The target is an RNA-binding S4 domain-containing protein from Acetobacter: MNHNQSSTPKPSPCQPESFRASFALFSLIPIYAPQFCRTNGEARRLVRGGALEVNGKPAICENMPVSVGDTVVVCPRSKTRRFVFTVSDPSQDANRGI

The starting antibody Fv, numbered sequentially along its heavy (H:) and light (L:) chains, with target residues left unprefixed: VH: QVQLVQSGAEVKKPGSSVKVSCKVSGGTFRYSEFNWVRQAPGQGLEWMGRIIVKFGTTNYAQKFQGRVTITADESTSTAYMELSSLRSEDTAVYYCARVHQLVQSFIWGQGTMVTVSS VL: DIQMTQSPSSLSASVGDRVTITCQASQDIENYLNWYQHKPGKAPNLLISDATTLQTGVPSRFSGSGSGTHFTFTISSLQPEDIATYYCQHYDDDRPWTFGQGTKLEIK

This is the structural model for those sequences.
């Protein structure tokens, strides 16, 4: 990927961005796509098995940071199981009440 | 601030059951996984089992299979652990711990002393 | 199941000493390991999550390191209020939690 040759280092795909809210990819799947997995452990294995894309790019690791407005695709190569969701702040009330 | 408040101390006879409650205040209940951990006098921490509230999924430690039941009541934001066929060896402090499924935070209740004596 | 072997089982140290506690996992657990401080009559107090992440409000003298099967917990300069039993804990979303047997820390 050569879209930007900035001198400022990019955030690692496996590290949360420090300046805005993000969530680990695996933790979103049971919330948005419970038909695929019901535990975070199942979700971690699903990501490690290569079944996820974020914003059109394959997920590299289970804890890949995902922000509000990002698009996640489950089973992107399956015509019968492909599922798309957009993150819409699943933790808004939870964060205030944690 | 999220808090877990457990039910009070209990004294039980061998062969009876105890049901310990763990109420969540100041936070969501639905995105919670509740784990139950006990500590007998002079012993370490011992995991008993858990429930994932959204799906009602439970898993129990082999040692407690058949004696422990973990449940959750969304209407009261309360998780429960019931231990049956009590023995003197079950005398312990029982803790609930909540893991928030999204943010992975760990929060513990204050503990409930259960004493089993004849 | 994962077994956690914690060492030493007890230790005694002076105020200001560096204290080191280790935890060995029976198989690779990546960084899914917590360190707790547990004082009598209190709930376990999470100090370090994910092997290295210091929890909010925990003094910087506490630290954790390691990954895979070998983990180290350090108090850089022991304080009187650090008297407690310390536990490592492997957590997993699908498997039983497992705790080390604990390390009882006393001040000389």
């Amino acid at each position: 990927m050569n879209h930007n040759q900035s001198s400022t280092p990019k955030p690692s795909p496996c590290q949360p961005e420090s300046f805005r809210a993000s969530f680990a990819l695996f933790s979103l799947i049971p919330i948005y796509a419970p038909q695929f997995c019901r535990t975070n452990g199942e979700a971690r294995r699903l990501v490690r098995g290569g079944a996820l894309e974020v914003n059109g790019k394959p997920a590299i690791c289970e804890n890949m940071p995902v922000s509000v407005g990002d698009t996640v695709v489950v089973c992107p190569r399956s015509k019968t199981r492909r599922f798309v969701f957009t993150v819409s702040d699943p933790s808004q009330d939870a964060n205030r009440g944690i | 601030q999220v808090q877990l408040v457990q039910s009070g101390a209990e004294v039980k006879k061998p062969g009876s059951s105890v049901k310990v409650s763990c109420k969540v205040s100041g936070g969501t209940f639905r995105y919670s996984e509740f784990n139950w951990v006990r500590q007998a006098p002079g012993q370490g921490l011992e995991w008993m089992g858990r429930i994932i509230v959204k799906f009602g999924t439970t898993n129990y430690a082999q040692k407690f299979q058949g004696r422990v039941t973990i449940t959750a009541d969304e209407s009261t934001s309360t998780a429960y652990m019931e231990l049956s066929s009590l023995r003197s060896e079950d005398t312990a402090v029982y803790y609930c711990a909540r893991v928030h499924q999204l943010v992975q935070s760990f929060i513990w209740g204050q503990g409930t002393m259960v004493t089993v004596s004849s | 199941d994962i077994q956690m072997t914690q060492s030493p089982s007890s230790l005694s140290a002076s105020v200001g000493d560096r204290v080191t506690i280790t935890c060995q996992a029976s198989q690779d657990i990546e960084n899914y390991l917590n360190w707790y401080q547990h004082k009598p009559g209190k709930a376990p107090n999470l100090l370090i999550s994910d092997a290295t992440t210091l929890q909010t409000g925990v003094p910087s003298r506490f630290s954790g390191s390691g990954s895979g099967t070998h983990f180290t917990f350090t108090i850089s300069s022991l304080q009187p209020e650090d008297i407690a039993t310390y536990y490592c804990q492997h957590y997993d979303d699908d498997r039983p939690w497992t705790f080390g047997q604990g390390t009882k820390l006393e001040i000389k």

All structures and binding outcomes here are computed, and none has been tested by experiment.

## Variant 1

H:Y31, in CDR-H1, packs against the target's I31. What does H:Y31->H do? It is predicted to be neutral, so the starting design remains the reference. Histidine keeps the contact, suggesting that a smaller ring suffices, though L:D94 loses a hydrogen bond to the E42 backbone.

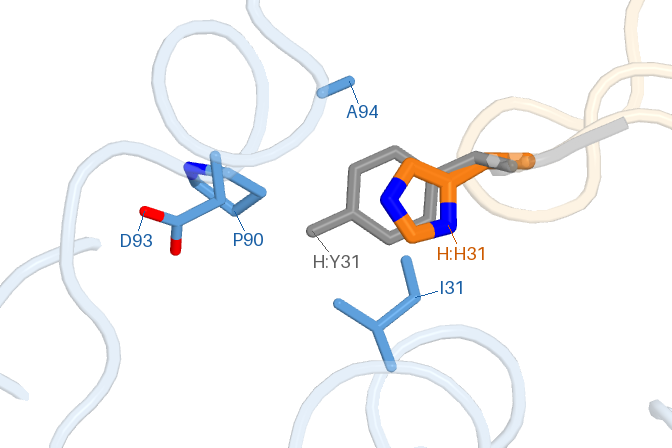
H:Y31->H near I31 and A94, with the old side chain gray, the new one orange and target residues blue. Here and below, any dashes link polar atoms that lie close in one sampled model; the text goes by what most predictions agree on, which may be fewer bonds.

## Variant 2

H:I52, in CDR-H2, rests on T39, while H:R98, in CDR-H3, only grazes I98. How does the conservative pair H:I52->L/H:R98->K fare? Predicted affinity falls. No reliable binding arrangement emerges, and either edit could be responsible.

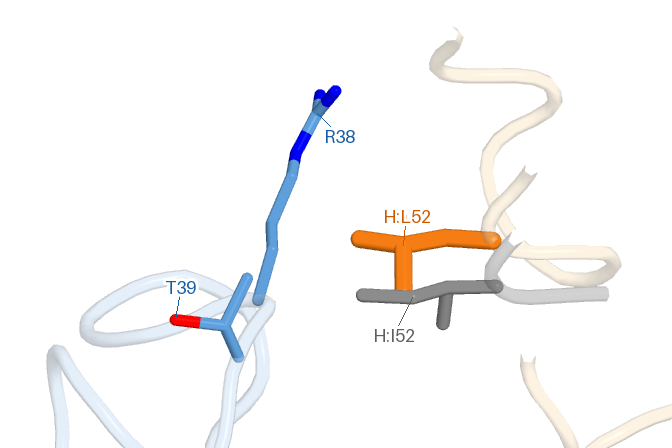
H:I52->L beside R38 and T39.

## Variant 3

H:K54 hydrogen-bonds to the P30 backbone. L:D94, in CDR-L3, packs on G41, hydrogen-bonds to T39 and the E42 backbone, and forms a salt bridge with R45. What about H:K54->L/L:D94->Y? Predicted affinity drops sharply, and the binder's placement becomes uncertain. Losing the acid facing R45 may matter, but the lysine's hydrogen-bond donor goes too.

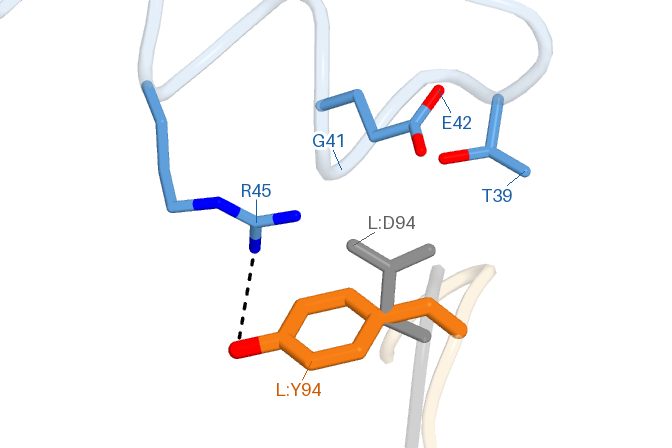
L:D94->Y with T39, G41, E42 and R45.

## Variant 4

Next to H:K54 and its bond to P30, H:F55 lies against P34 and R38. Is there room for H:K54->F/H:F55->W? The pair is predicted to be harmful. Without a dependable model, crowding by two large rings is only a guess.

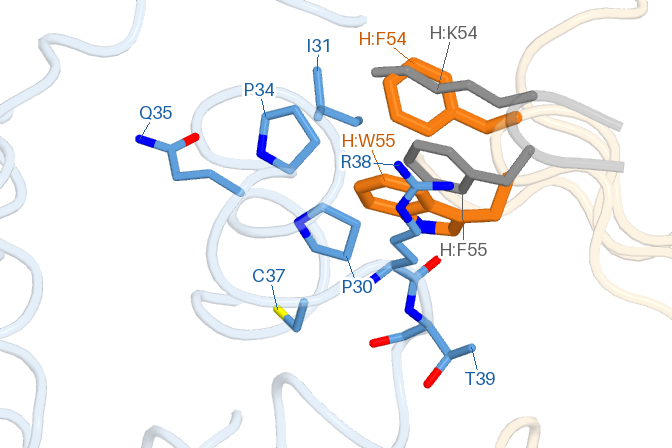
H:K54->F/H:F55->W laid onto the reference pose, near P30, P34 and R38.

## Variant 5

H:L102, in CDR-H3, nestles among F23, S27, L28, I31, P90 and S91, its backbone hydrogen-bonded to S27. Can an isomer stand in, with H:L102->I? Predicted affinity decreases, leaving no convincing pose. This largely hydrophobic pocket probably selects for shape, and isoleucine branches closer to the backbone.

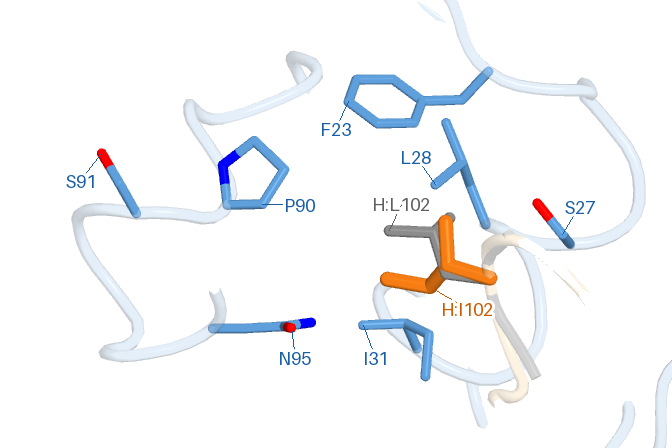
H:L102->I among F23, L28, I31 and P90.

## Variant 6

What if H:R98->Q/H:L102->M replaces both the arginine skimming I98 and the pocket leucine? The combination is predicted to be strongly deleterious, and docking is unresolved. Unbranched methionine may fit the pocket poorly, but its effect cannot be separated from the loss of arginine.

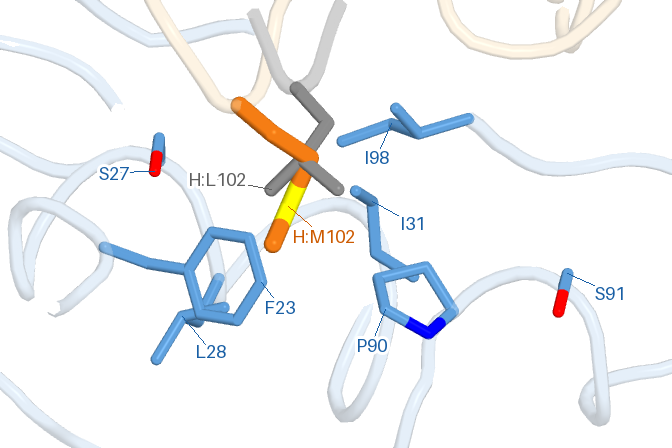
H:L102->M among F23, L28, I31 and P90.

## Variant 7

Does an acid suit the spot where H:Y31 meets I31? With H:Y31->D, predicted affinity falls and the complex is poorly defined. Since histidine is tolerated, the trouble may be a negative charge beside a hydrophobic residue.

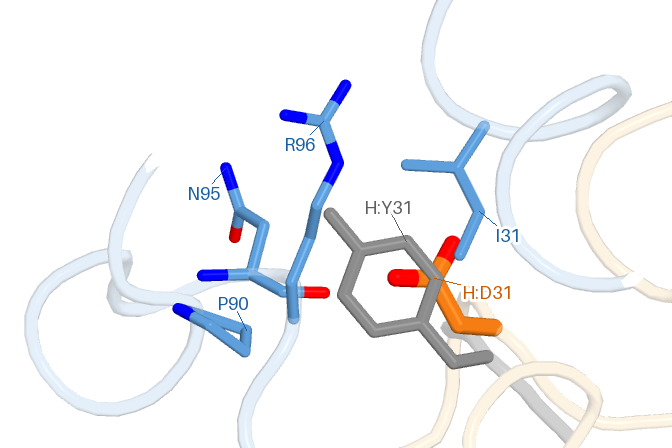
H:Y31->D near I31 and P90.

## Variant 8

H:R98 hardly reaches I98, so what happens with H:R98->Y alone? Predicted affinity decreases steeply, with no trustworthy pose. Target contacts do not explain this; the arginine, at the base of CDR-H3, may support the loop's shape.

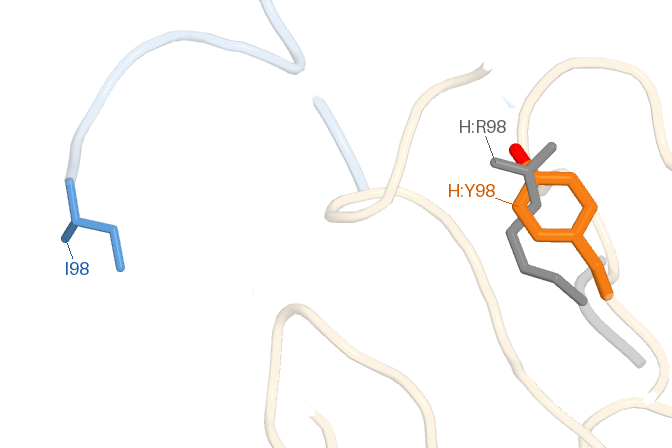
H:R98->Y near the target's I98.

## Variant 9

H:Q101 hydrogen-bonds to N40 through its backbone. Does the side chain matter, as in H:Q101->V? The edit is predicted to be very harmful, and the binder finds no clear placement. Valine has the same backbone groups, but its branching might distort the loop beside H:L102.

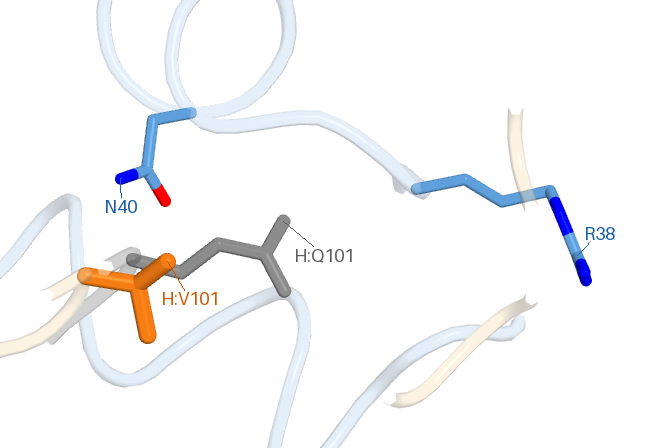
H:Q101->V with R38 and N40.

## Variant 10

H:I52 covers T39, and H:F55 covers P34 and R38. How does H:I52->P/H:F55->V do? Predicted affinity plunges. The geometry is uncertain, but proline could strain CDR-H2, and valine offers less packing surface than phenylalanine.

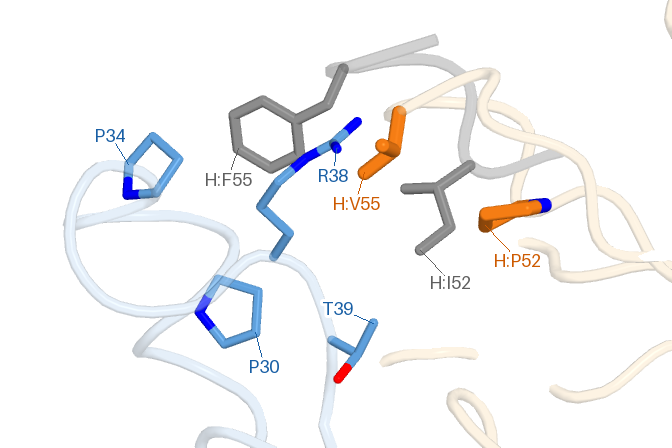
H:I52->P/H:F55->V near P34, R38 and T39.

## Variant 11

What follows when H:I52->L/H:K54->G alters the contacts with T39 and the P30 backbone together? A large fall in predicted affinity, without a credible pose. Glycine may loosen the loop, though H:I52->L also appears in an earlier losing pair.

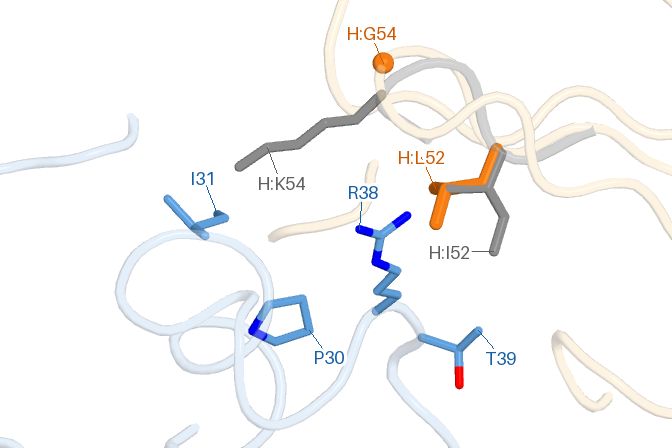
H:I52->L/H:K54->G laid onto the reference pose, near P30 and T39.

## Variant 12

L:D93 packs on N40 and G41 and forms a salt bridge with R44. What does L:D93->G do? Predicted affinity rises greatly, and this variant becomes the reference.

The glycine makes a backbone-to-backbone hydrogen bond with G41, and the binder shifts. L:D92 gains a salt bridge with R45, L:D94 packs on T39, and H:Y31 reaches A94. Meanwhile H:K54 loses its bond to P30, and H:L102 its packing on S27 and L28. Removing the side chain probably lets CDR-L3 settle against the start of the target helix, outweighing the lost salt bridge.

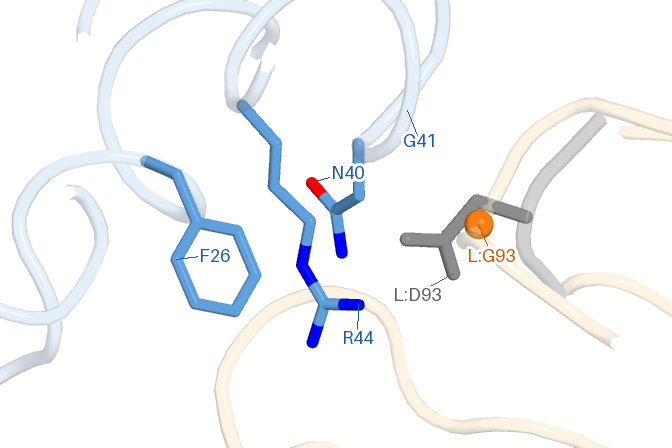
L:D93->G with N40, G41 and R44.

## Variant 13

H:T28 now lies against A94 and N95, and H:Y31 against I31 and A94. How does H:T28->I/H:Y31->H fare? It is predicted to be deleterious. The pose moves, isoleucine packs on G97 and I98, and histidine merely brushes G97. Giving up the earlier packing may be the cost; histidine's neutral result came in a different pose, so neither edit is cleared.

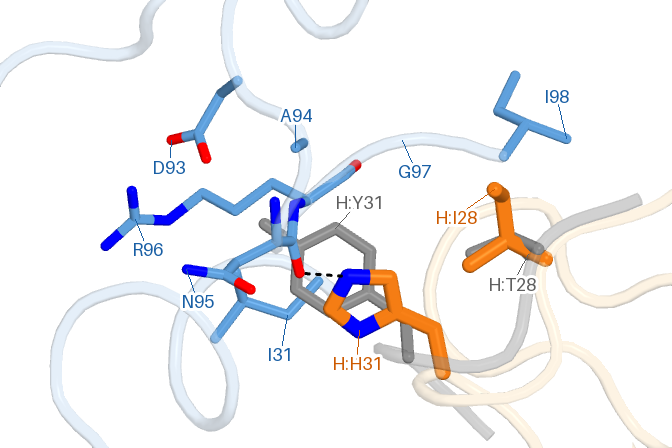
H:T28->I/H:Y31->H near I31, A94, N95, G97 and I98.

## Variant 14

H:G26 scarcely contacts R96, while H:Y31 packs on I31 and A94. What about H:G26->A/H:Y31->A? Predicted affinity increases, and both edits enter the reference. H:A26 has no persistent target contact, and H:A31 keeps A94. As the binder shifts, H:R30 gains packing on N95, while H:T28 leaves A94 and H:H100 leaves I98. Less bulk may let CDR-H1 sit better, but neither edit is tested alone.

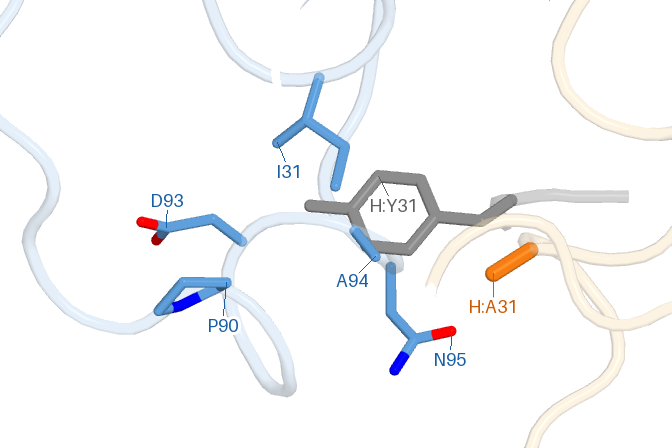
H:Y31->A near I31, A94 and N95.

## Variant 15

H:R30 packs on N95 and G97. L:Y32, in CDR-L1, packs on R44 and E62 and hydrogen-bonds to E62. What is the effect of H:R30->H/L:Y32->A? Predicted affinity falls a long way. Histidine only skims A94 through G97, alanine has no lasting contact, and L:D92 loses its backbone hydrogen bond to R44. Both shorter side chains probably lack the reach.

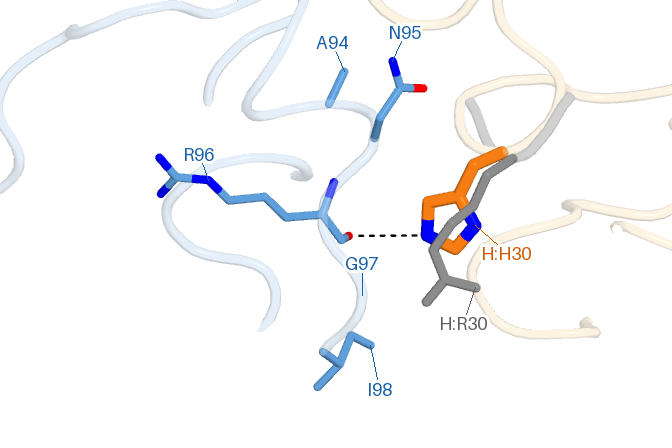
H:R30->H near A94, N95, R96 and G97.

## Variant 16

L:G93 holds G41 backbone to backbone. What does a neutral side chain bring, with L:G93->N? The edit is predicted to be highly deleterious. Asparagine keeps that bond, packs on N40 and hydrogen-bonds to R44, but L:D92 loses its backbone bond to R44. Since aspartate also trails glycine, the side chain itself likely hinders the loop's fit.

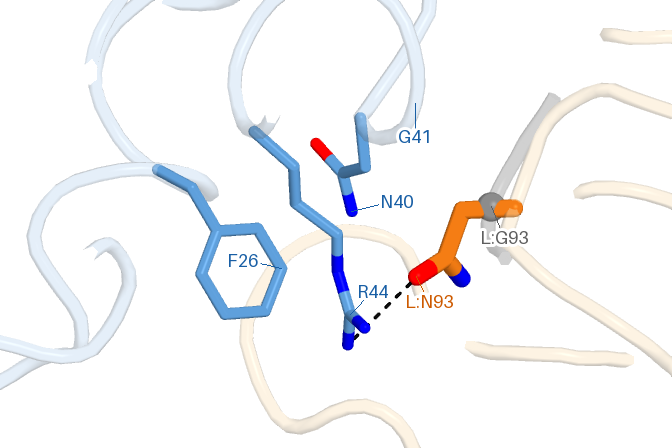
L:G93->N with N40, G41 and R44.

## Variant 17

H:R30 lies along N95 and G97, and H:F55 now touches I98 as well as P34 and R38. How does H:R30->K/H:F55->T do? Predicted affinity decreases markedly, and no secure pose remains. Lysine preserves the charge, so the lost ring is a plausible cause, though not an isolated one.

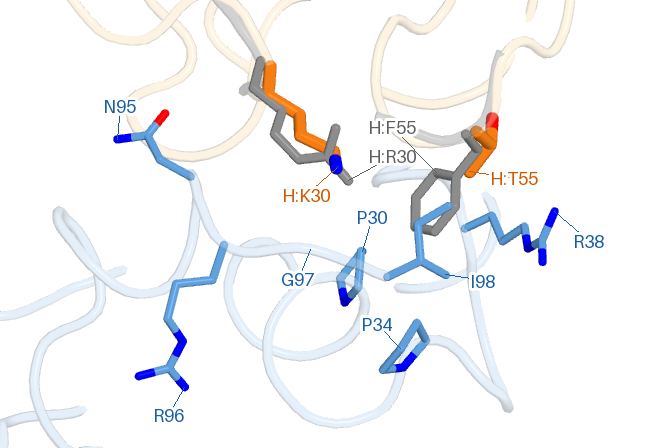
H:R30->K/H:F55->T laid onto the reference pose, near P34, R38, N95 and G97.

## Variant 18

H:T28 rests on N95. Does a larger residue suit it, as in H:T28->Y? This is predicted to be harmful. Tyrosine packs on S91 instead, perhaps because it is too bulky for the threonine's place.

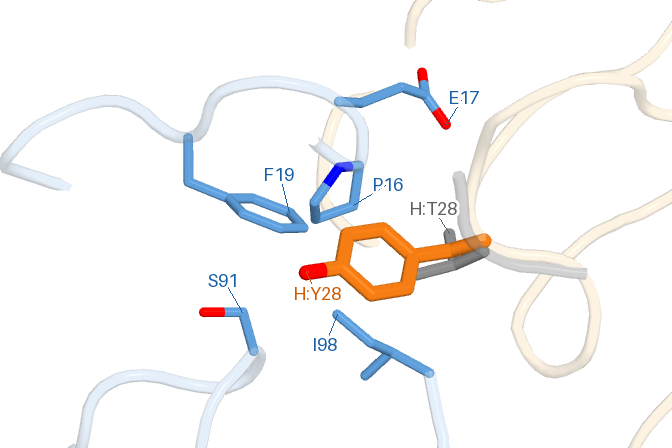
H:T28->Y near F19 and S91, with the old binder laid onto the new pose.

## What this target wants

The best design is variant 14, carrying H:G26->A/H:Y31->A/L:D93->G. Its predicted affinity is far above the start's, with moderate confidence in the modelled interface.

Its sequence: VH: QVQLVQSGAEVKKPGSSVKVSCKVSAGTFRASEFNWVRQAPGQGLEWMGRIIVKFGTTNYAQKFQGRVTITADESTSTAYMELSSLRSEDTAVYYCARVHQLVQSFIWGQGTMVTVSS VL: DIQMTQSPSSLSASVGDRVTITCQASQDIENYLNWYQHKPGKAPNLLISDATTLQTGVPSRFSGSGSGTHFTFTISSLQPEDIATYYCQHYDGDRPWTFGQGTKLEIK

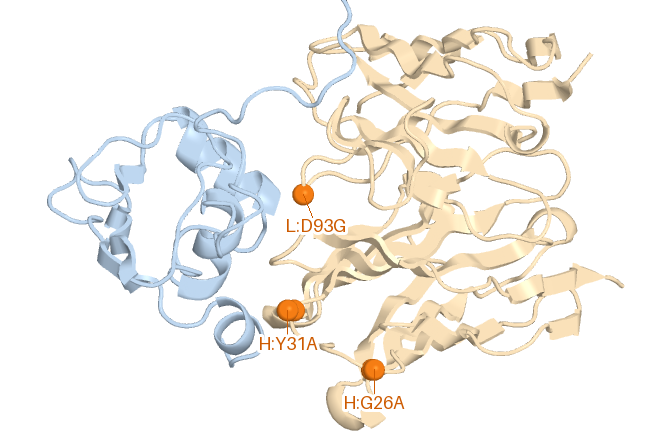
The final complex, target pale blue and binder pale orange, with side chains that differ from the start as orange spheres.

The predictions favor glycine at L:93, bonded backbone to backbone with G41, flanked by the acids L:D92 and L:D94 facing R45. L:E30 pairs with R48, and L:Y32 supplies a ring and hydroxyl for R44 and E62.

On the heavy chain, they favor leucine at H:102, among F23, I31, P90 and S91, with H:Q101 bonded to N40, H:Q104 on F26, and H:R98 retained. CDR-H2 does best unchanged, with the H:F55 ring on P34, R38 and I98 and H:K54 bonded to the R96 backbone, although its edits are only tested in pairs. CDR-H1 meets A94 through G97 with small H:T28, long H:R30 and H:A31, the last favored together with H:A26.

The predictions argue against aspartate or asparagine at L:93, an acid at H:31, bulk at H:28, tyrosine at H:98, and valine at H:101 or isoleucine at H:102.